Q: I want to learn what a nanobody needs in order to grip one particular protein, a DUF2218 domain-containing protein from Acinetobacter. Here are the two chains, each numbered straight along the sequence shown, with no antibody numbering scheme.
Target: MMSTALIPTFQAERMTKRLVKHWEHKFPVQKTDLYHEIQMPTALVRLTPLDEHLQVEIKILQPDVNIIQLQKVVIDHLERMSHQTLTAQWQ
Starting nanobody: QVQLQESGGGLVQAGGSLRLSCTYSGQTSSIGIFGWFRQAPGKERETVATIIVANDATQYADAVKGRFTISRDNAKDTVYLEMNSLKPEDTAVYYCASISRVSSTGFAKNWGQGTQVTVSS

Predicted complex (target, then binder):
Amino acid sequence: MMSTALIPTFQAERMTKRLVKHWEHKFPVQKTDLYHEIQMPTALVRLTPLDEHLQVEIKILQPDVNIIQLQKVVIDHLERMSHQTLTAQWQ
Amino acid sequence: QVQLQESGGGLVQAGGSLRLSCTYSGQTSSIGIFGWFRQAPGKERETVATIIVANDATQYADAVKGRFTISRDNAKDTVYLEMNSLKPEDTAVYYCASISRVSSTGFAKNWGQGTQVTVSS
Repeated sequence: MMSTALIPTFQAERMTKRLVKHWEHKFPVQKTDLYHEIQMPTALVRLTPLDEHLQVEIKILQPDVNIIQLQKVVIDHLERMSHQTLTAQWQ
Repeated sequence: QVQLQESGGGLVQAGGSLRLSCTYSGQTSSIGIFGWFRQAPGKERETVATIIVANDATQYADAVKGRFTISRDNAKDTVYLEMNSLKPEDTAVYYCASISRVSSTGFAKNWGQGTQVTVSS
């Protein structure tokens, strides 16, 4: 199961770096020139900073994961990292 | 909990190869990720390679892609890191780690003691 949101923001790169810094002591993070991917036993969370958006992708790895709860956890953290209210429409 | 023990480190010439082993024991049924990490003197610890138990997907740091391979052998309760074409910049203490799911939202991370890899030119 895969869920994607494209979040309007001018802070995409800063938000990404701050969220990665927050979670990297708990979870492995794969870093490329394009994105960071936080690896949880239950899901993959990929953050791709773009010019005026942040792309967030969530891939569920276990069937008993509440994806709506995870989506909320990710957005709540990003709002704290940016001091912004964020608009996310998940697909 | 989960116990992890690394072995296989040592001194090797540039261009050489080593295989690291990590034997795991304890409460292993809830482990979801195994990883190899490394820390060179004066640097932050970094992810080298991970393997996700759910689908056996592997991920590698850019610096080691094509040279290192993570694998696991469930029959031997062992995770491996095969390191080929070693470079002096690969010199570090290498750590095995595991991440277990301990509740619907909780995770526990466990570390091995580390094994030294030294690559001479």
How does the starting design sit?

A: All three CDR loops face the target. In CDR1, the binder's Ile33 rests against the target's Pro28, Gln39, Met40 and Pro41. In CDR2, Thr50 and Gln59 hydrogen-bond to target Gln39 and Gln30, while Ile52 touches Leu61. In CDR3, Ile99 and Phe107 cover a patch around Phe27, Pro28, Pro41 and Thr42, and Arg101 reaches Gln62 and forms a salt bridge with Asp64. One awkward spot is framework Glu44, which lies near the target's Glu24, a like charge. These structures, and every verdict on binding that follows, come from a structure prediction model and not from the lab, so whether any of these designs really binds is unknown.

Q: Start in CDR3. Does the mutation lysine 109 to tyrosine improve or worsen binding to the target?

A: Neither; the candidate is predicted to be about neutral, so the starting design stays as the baseline. Lys109 only skims the target near Glu24, His25, Lys26 and Phe27. Tyr109 settles against Lys26 and hydrogen-bonds to its backbone. Elsewhere, Ile52 gains contact with Leu44, and Arg101 gains a hydrogen bond to the backbone of Asp64. On paper that is a richer interface, and the contacts don't explain why it brings no predicted gain.

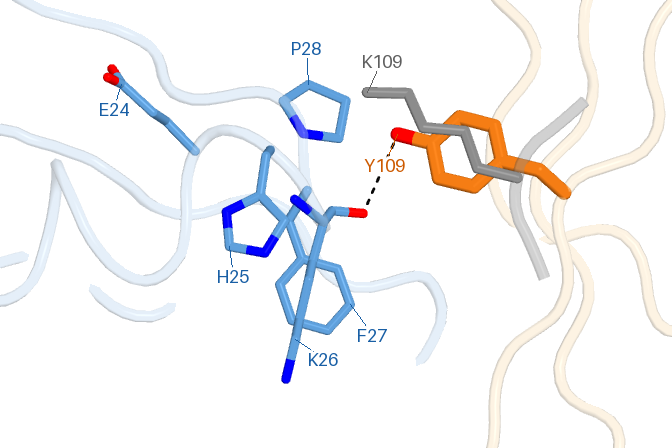
Lysine 109 to tyrosine, with the old side chain in gray, the new one in orange and target residues, including His25, Lys26 and Phe27, in blue. These views use one predicted model apiece and draw its polar contacts as dashes; the text counts only contacts that most of the models share.

Q: Now CDR2. Relative to the baseline, is the glutamine 59 to asparagine candidate a tighter or a looser binder?

A: Tighter, by prediction, and plainly so; Asn59 is carried forward in the new baseline. Gln59 hydrogen-bonds to the target's Gln30 and also lies against Gln39. Asn59 has the same amide group on a shorter side chain. It keeps the hydrogen bond and the contact with Gln30 but gives up Gln39. A likely reading is that a compact amide is enough here, though the contact list alone, being shorter, would not have foretold a gain.

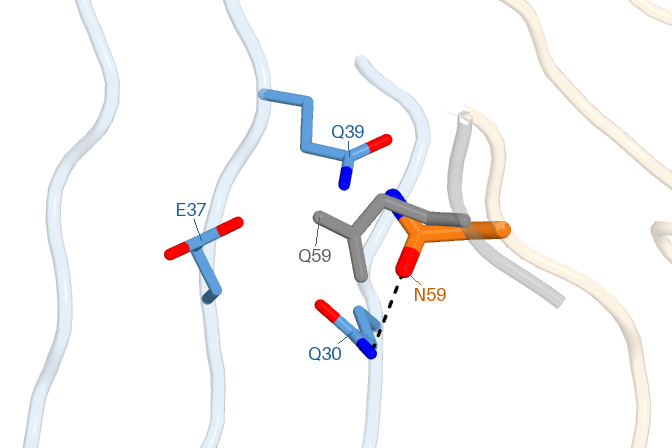
Glutamine 59 to asparagine, shown with target residues Gln30, Glu37 and Gln39.

Q: I only have budget for mutations that improve binding. Does arginine 101 to isoleucine qualify?

A: It doesn't; predicted binding drops sharply, and the baseline keeps Arg101. That CDR3 arginine lies against the target's Thr42 and hydrogen-bonds to Gln62, with the acidic Asp64 close by. For the isoleucine version, the model finds no placement it trusts, so there are no new contacts to read. The probable cause is chemical: isoleucine can neither hydrogen-bond through its side chain nor offer a positive charge to Asp64.

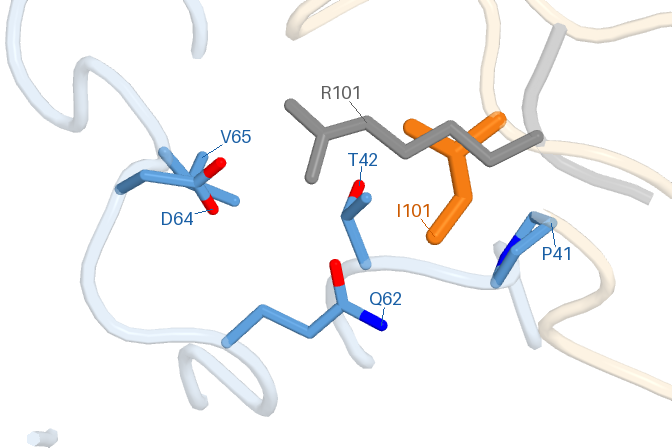
Arginine 101 to isoleucine, shown with target residues Thr42, Gln62 and Asp64.

Q: Is alanine 54 to histidine, in CDR2, harmful or helpful to the complex?

A: Harmful, and by a wide margin in the predictions; Ala54 stays. This small residue sits against the target's Leu61. With histidine there, the model no longer settles on a dependable pose. Histidine is much larger and more polar than alanine, so it may be too big for the space, too polar for a leucine neighbor, or both. One mutation can't separate the two.

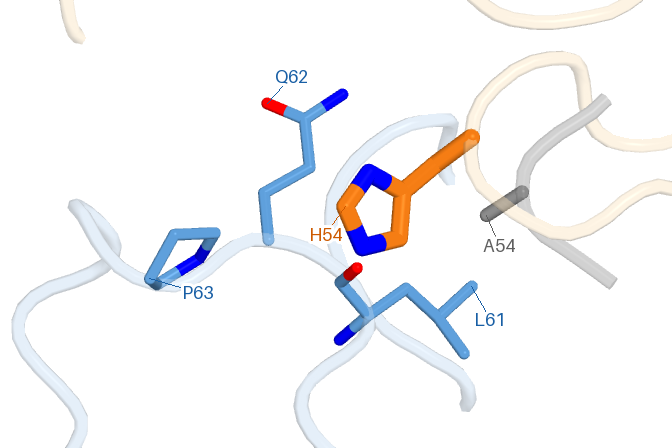
Alanine 54 to histidine, shown with target residues Leu61, Gln62 and Pro63.

Q: Back to CDR3. Would phenylalanine 107 to tryptophan improve or worsen binding?

A: It is expected to worsen it severely, so the baseline is unchanged. Phe107 nestles among the target's Phe27, Pro41 and Thr42. Tryptophan is also aromatic, but larger, and the predicted complex loses any reliable arrangement. That suggests the space is already well filled by phenylalanine and has little room for a bigger ring system.

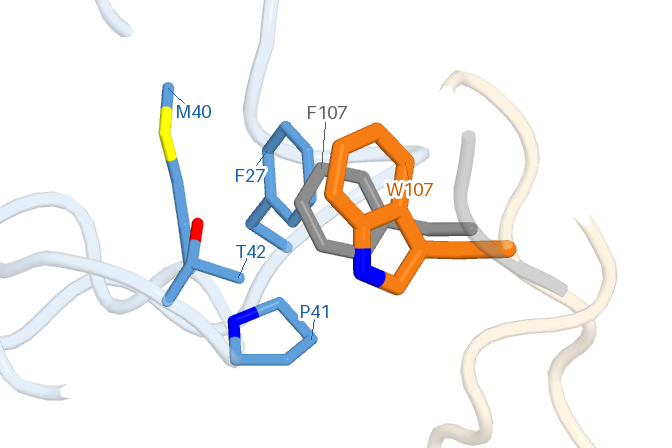
Phenylalanine 107 to tryptophan, shown with target residues Phe27, Met40, Pro41 and Thr42.

Q: Position 109 again, this time lysine to methionine. Is that candidate a tighter or a looser binder than the baseline?

A: Tighter, according to the model, by a clear step. Met109 joins Asn59 in the new baseline. Lys109 merely grazes His25 and Lys26 on the target, whereas Met109 makes real contact with Lys26. Nearby, framework Phe37 now touches Pro28, and Glu44 forms a salt bridge with the target's Lys21, although it is still close to Glu24. Ile33 loses its contact with Pro28. Taking a positive charge away from Lys26 probably helps, but tyrosine did that too without a gain, so methionine's slim, flexible chain may also matter.

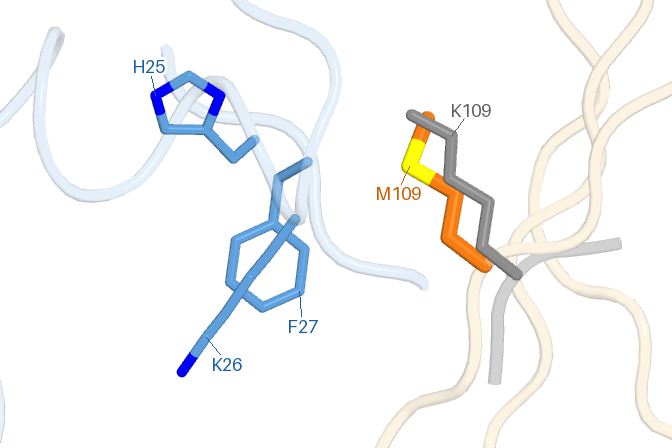
Lysine 109 to methionine, shown with target residues His25, Lys26 and Phe27.

Q: If I only pay for improvements, is isoleucine 99 to methionine worth buying?

A: No; predicted binding falls a long way, and Ile99 is retained. This is a CDR3 residue resting on the target's Pro28 and Pro41. Met99 keeps both and adds Phe27, while Ile52 picks up Leu44 and Phe107 picks up Met40. The one listed loss is Met109's contact with Lys26. Such a modest loss hardly accounts for so large a drop, so the contacts leave this result mostly unexplained.

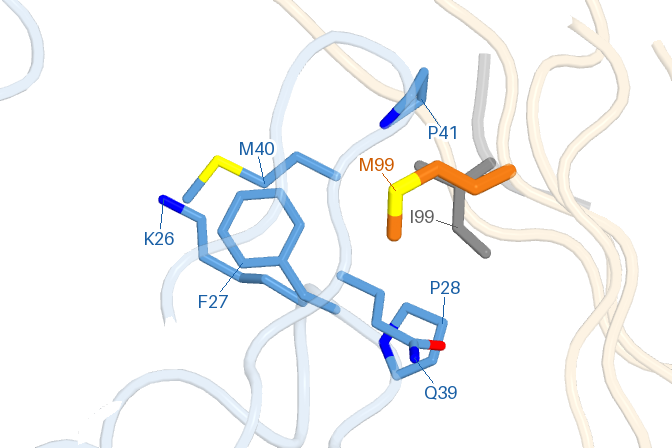
Isoleucine 99 to methionine, shown with target residues Phe27, Pro28, Met40 and Pro41.

Q: Is isoleucine 52 to leucine, in CDR2, harmful or helpful?

A: Harmful, by the model's estimate, though not drastically; Ile52 remains. In the baseline, Ile52 makes only light contact with the target's Leu44 and Leu61. Leu52 presses on both more fully, yet the candidate still ranks lower. The two side chains are equally greasy and equal in size, differing only in where they branch, and the contacts don't say why that should count against leucine.

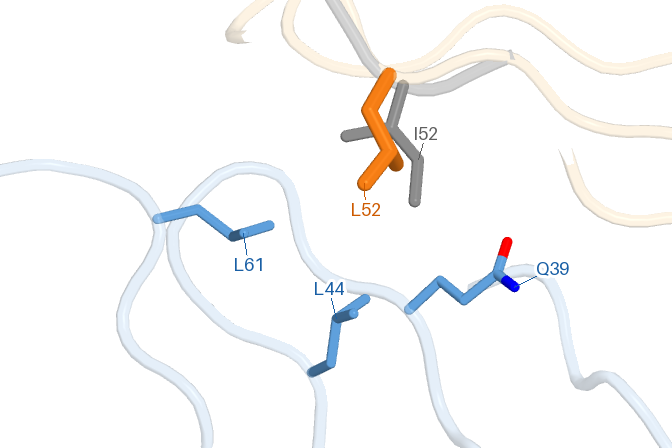
Isoleucine 52 to leucine, shown with target residues Gln39, Leu44 and Leu61.

Q: What about arginine 101 to tyrosine? Does it improve or worsen binding?

A: It worsens it greatly in the predictions, so Arg101 stays. In this baseline the arginine touches Thr42 and hydrogen-bonds both to Gln62 and to the backbone of Asp64. Tyrosine, unlike isoleucine, can still hydrogen-bond, yet the model again offers no pose to rely on. With both replacements failing, the positive charge near Asp64 looks like the feature that is missed, perhaps along with arginine's reach.

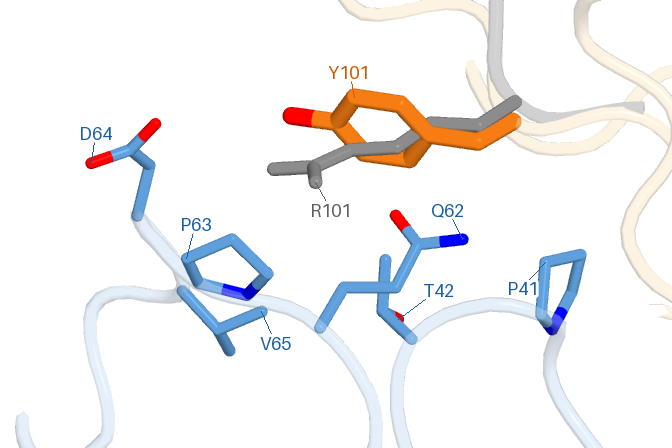
Arginine 101 to tyrosine, with the variant laid onto the earlier design's pose, near target residues Thr42, Gln62 and Asp64.

Q: Relative to the baseline, is isoleucine 52 to tyrosine tighter or looser?

A: Tighter, the model predicts, by a clear margin. Tyr52 enters the baseline alongside Asn59 and Met109. Where Ile52 only brushes Leu44 and Leu61, Tyr52 lies against Met40, Pro41, Leu44 and Leu61, and its side chain hydrogen-bonds to the backbone of Met40. Asn59 shifts its contact from Gln30 to Gln39. Tyrosine seems to suit this spot because its ring can cover a greasy patch while its hydroxyl satisfies a polar backbone group.

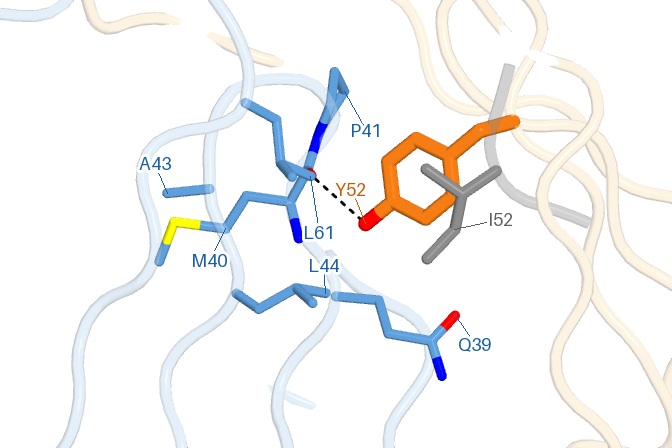
Isoleucine 52 to tyrosine, shown with target residues Met40, Pro41, Leu44 and Leu61.

Q: My budget still covers improvements only. Does phenylalanine 107 to leucine qualify?

A: It doesn't; the predicted loss is large, and Phe107 stays. Phenylalanine's contacts are Phe27, Pro41 and Thr42, as before. Leucine is greasy too, but smaller and without a ring, and the model can't place the complex with confidence. Hydrophobic character alone appears not to be enough here.

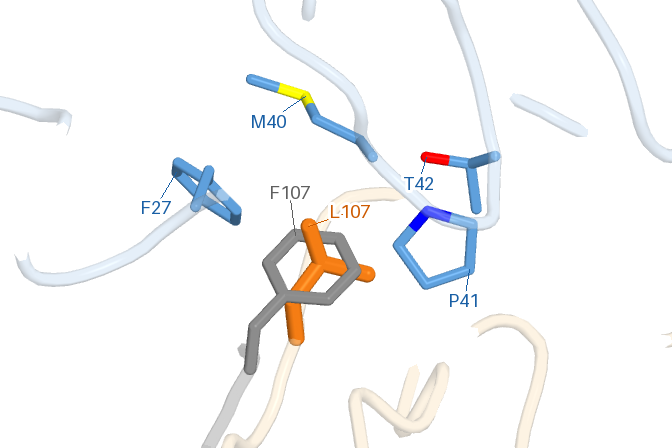
Phenylalanine 107 to leucine, shown with target residues Phe27, Met40, Pro41 and Thr42.

Q: And phenylalanine 107 to methionine: harmful or helpful?

A: Harmful, again heavily so in the predictions; the baseline doesn't move. This case is instructive because Met107 touches the same three target residues, Phe27, Pro41 and Thr42. Since the list of neighbors is unchanged, the flat aromatic ring itself may be what matters, and tryptophan's result suggests that the ring must also be the right size.

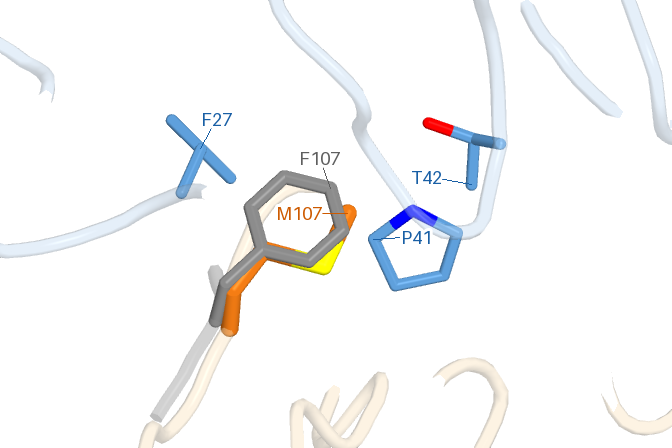
Phenylalanine 107 to methionine, shown with target residues Phe27, Pro41 and Thr42.

Q: Does threonine 105 to arginine, also in CDR3, improve or worsen binding?

A: Neither; the model ranks it level with the baseline, which is kept. Thr105 is just within reach of the target's Gln69, and Arg105 makes fuller contact with it. No hydrogen bond or salt bridge appears, so the longer side chain probably adds little beyond a loose touch.

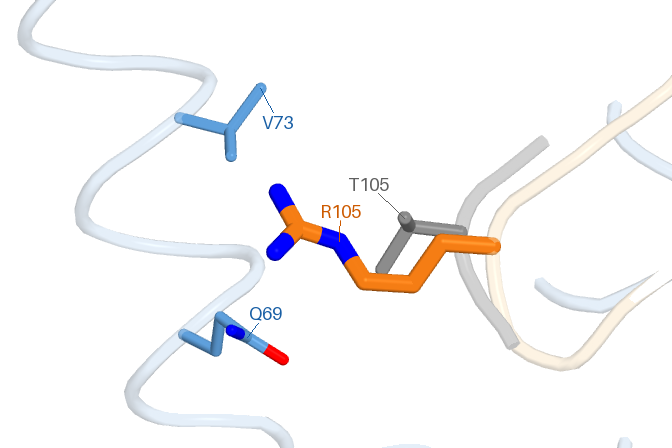
Threonine 105 to arginine, shown with target residues Gln69 and Val73.

Q: With methionine now at 109, is methionine 109 to leucine tighter or looser than the baseline?

A: Looser, by prediction, to a plain but not extreme degree; Met109 is kept. Both side chains rest on the target's Lys26, so the contacts don't separate them. Leucine is shorter and stiffer, which may suit the long lysine side chain less well.

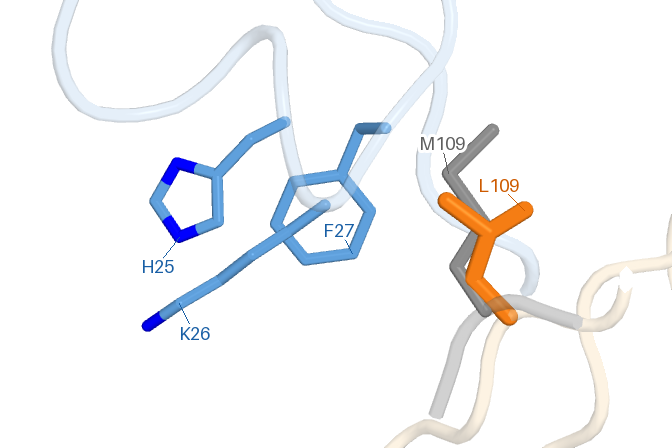
Methionine 109 to leucine, shown with target residues His25, Lys26 and Phe27.

Q: Would methionine 109 to tyrosine earn a place in an improvements-only budget?

A: No; a large loss is predicted, and Met109 holds its place. Met109's contact with Lys26 has no readable replacement, because the model gives no trustworthy pose. Tyrosine here was neutral against the original lysine, but the baseline now has methionine at 109 and different residues at 52 and 59. A bulky ring may fit this version poorly, though nothing in the contacts shows why.

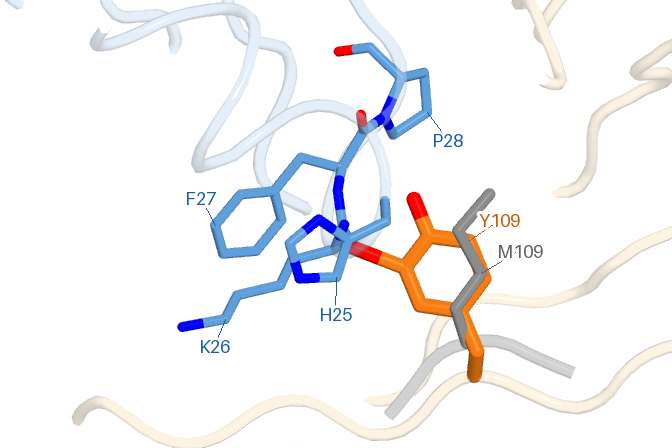
Methionine 109 to tyrosine, shown with target residues His25, Lys26, Phe27 and Pro28.

Q: Is tyrosine 52 to aspartate harmful or helpful to the complex?

A: Harmful, with a steep predicted fall; Tyr52 stays. Tyrosine covers Met40, Pro41, Leu44 and Leu61 and hydrogen-bonds to Met40's backbone. Aspartate is small and negatively charged, a poor match for such greasy neighbors, and no dependable pose emerges.

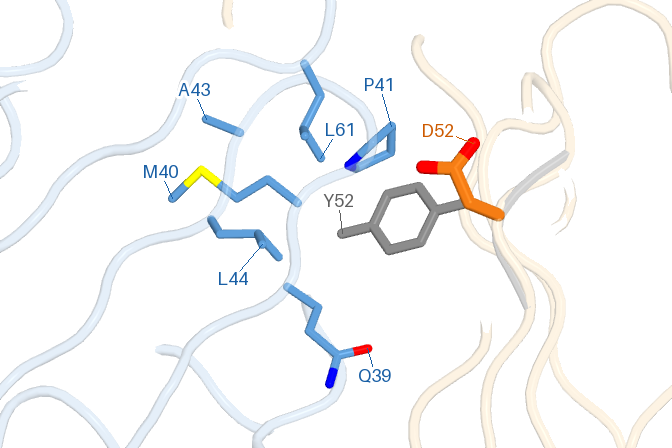
Tyrosine 52 to aspartate, with the variant laid onto the earlier design's pose, near target residues Met40, Pro41, Leu44 and Leu61.

Q: And tyrosine 52 to histidine: does it improve or worsen binding?

A: It worsens it badly, in the model's view, so the baseline stands. His52 keeps the hydrogen bond to Met40's backbone and the contact with Leu61, and it adds Gln39. It loses Met40's side chain, Pro41 and Leu44, while Ile33 regains Pro28. The hydrogen bond is evidently not sufficient; the greasy coverage that the smaller, more polar ring gives up probably matters as well.

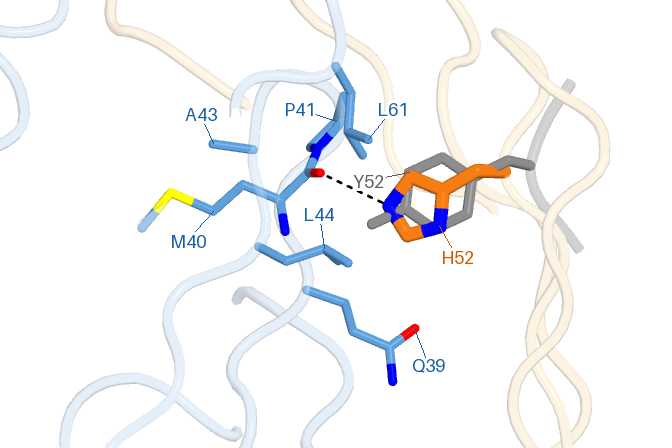
Tyrosine 52 to histidine, shown with target residues Gln39, Met40, Pro41, Leu44 and Leu61.

Q: Which design comes out best overall?

A: The baseline carrying isoleucine 52 to tyrosine, glutamine 59 to asparagine and lysine 109 to methionine. It is predicted to bind far better than the starting design, with moderate confidence in the modelled interface.
Best design: QVQLQESGGGLVQAGGSLRLSCTYSGQTSSIGIFGWFRQAPGKERETVATIYVANDATNYADAVKGRFTISRDNAKDTVYLEMNSLKPEDTAVYYCASISRVSSTGFAMNWGQGTQVTVSS

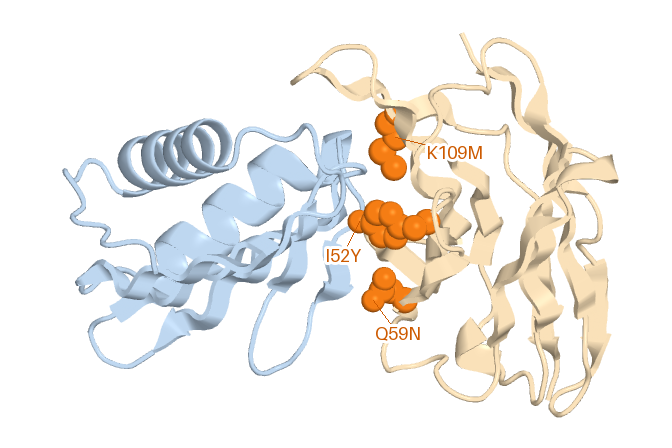
The whole final complex, with the target in pale blue, the binder in pale orange and the side chains that differ from the start as orange spheres.

Q: So what does this target want from a binder?

A: The predictions favor a greasy, aromatic center with a positive charge at one edge. At binder position 107, keep phenylalanine against Phe27, Pro41 and Thr42; tryptophan, leucine and methionine all lose heavily. At 52, use tyrosine, which pairs broad contact over Met40, Pro41, Leu44 and Leu61 with a hydrogen bond to the backbone; avoid aspartate and histidine, and expect less from isoleucine or leucine. At 101, keep arginine for Gln62 and Asp64, since neither isoleucine nor tyrosine stands in for it.

Around these, keep isoleucine at 99 beside Pro28 and Pro41, and a small residue at 54 beside Leu61, though each rests on a single failed mutation. At 59, a short amide near Gln30 and Gln39 is favored over a longer one. At 109, methionine against Lys26 is favored over lysine and leucine, while tyrosine ranges from neutral to strongly unfavorable depending on the rest of the design. Position 105 seems to matter little, at least for arginine. Above all, don't judge a mutation by how many neighbors it gains: several candidates here touch as much of the target as the baseline, or more, and are still predicted to bind less well.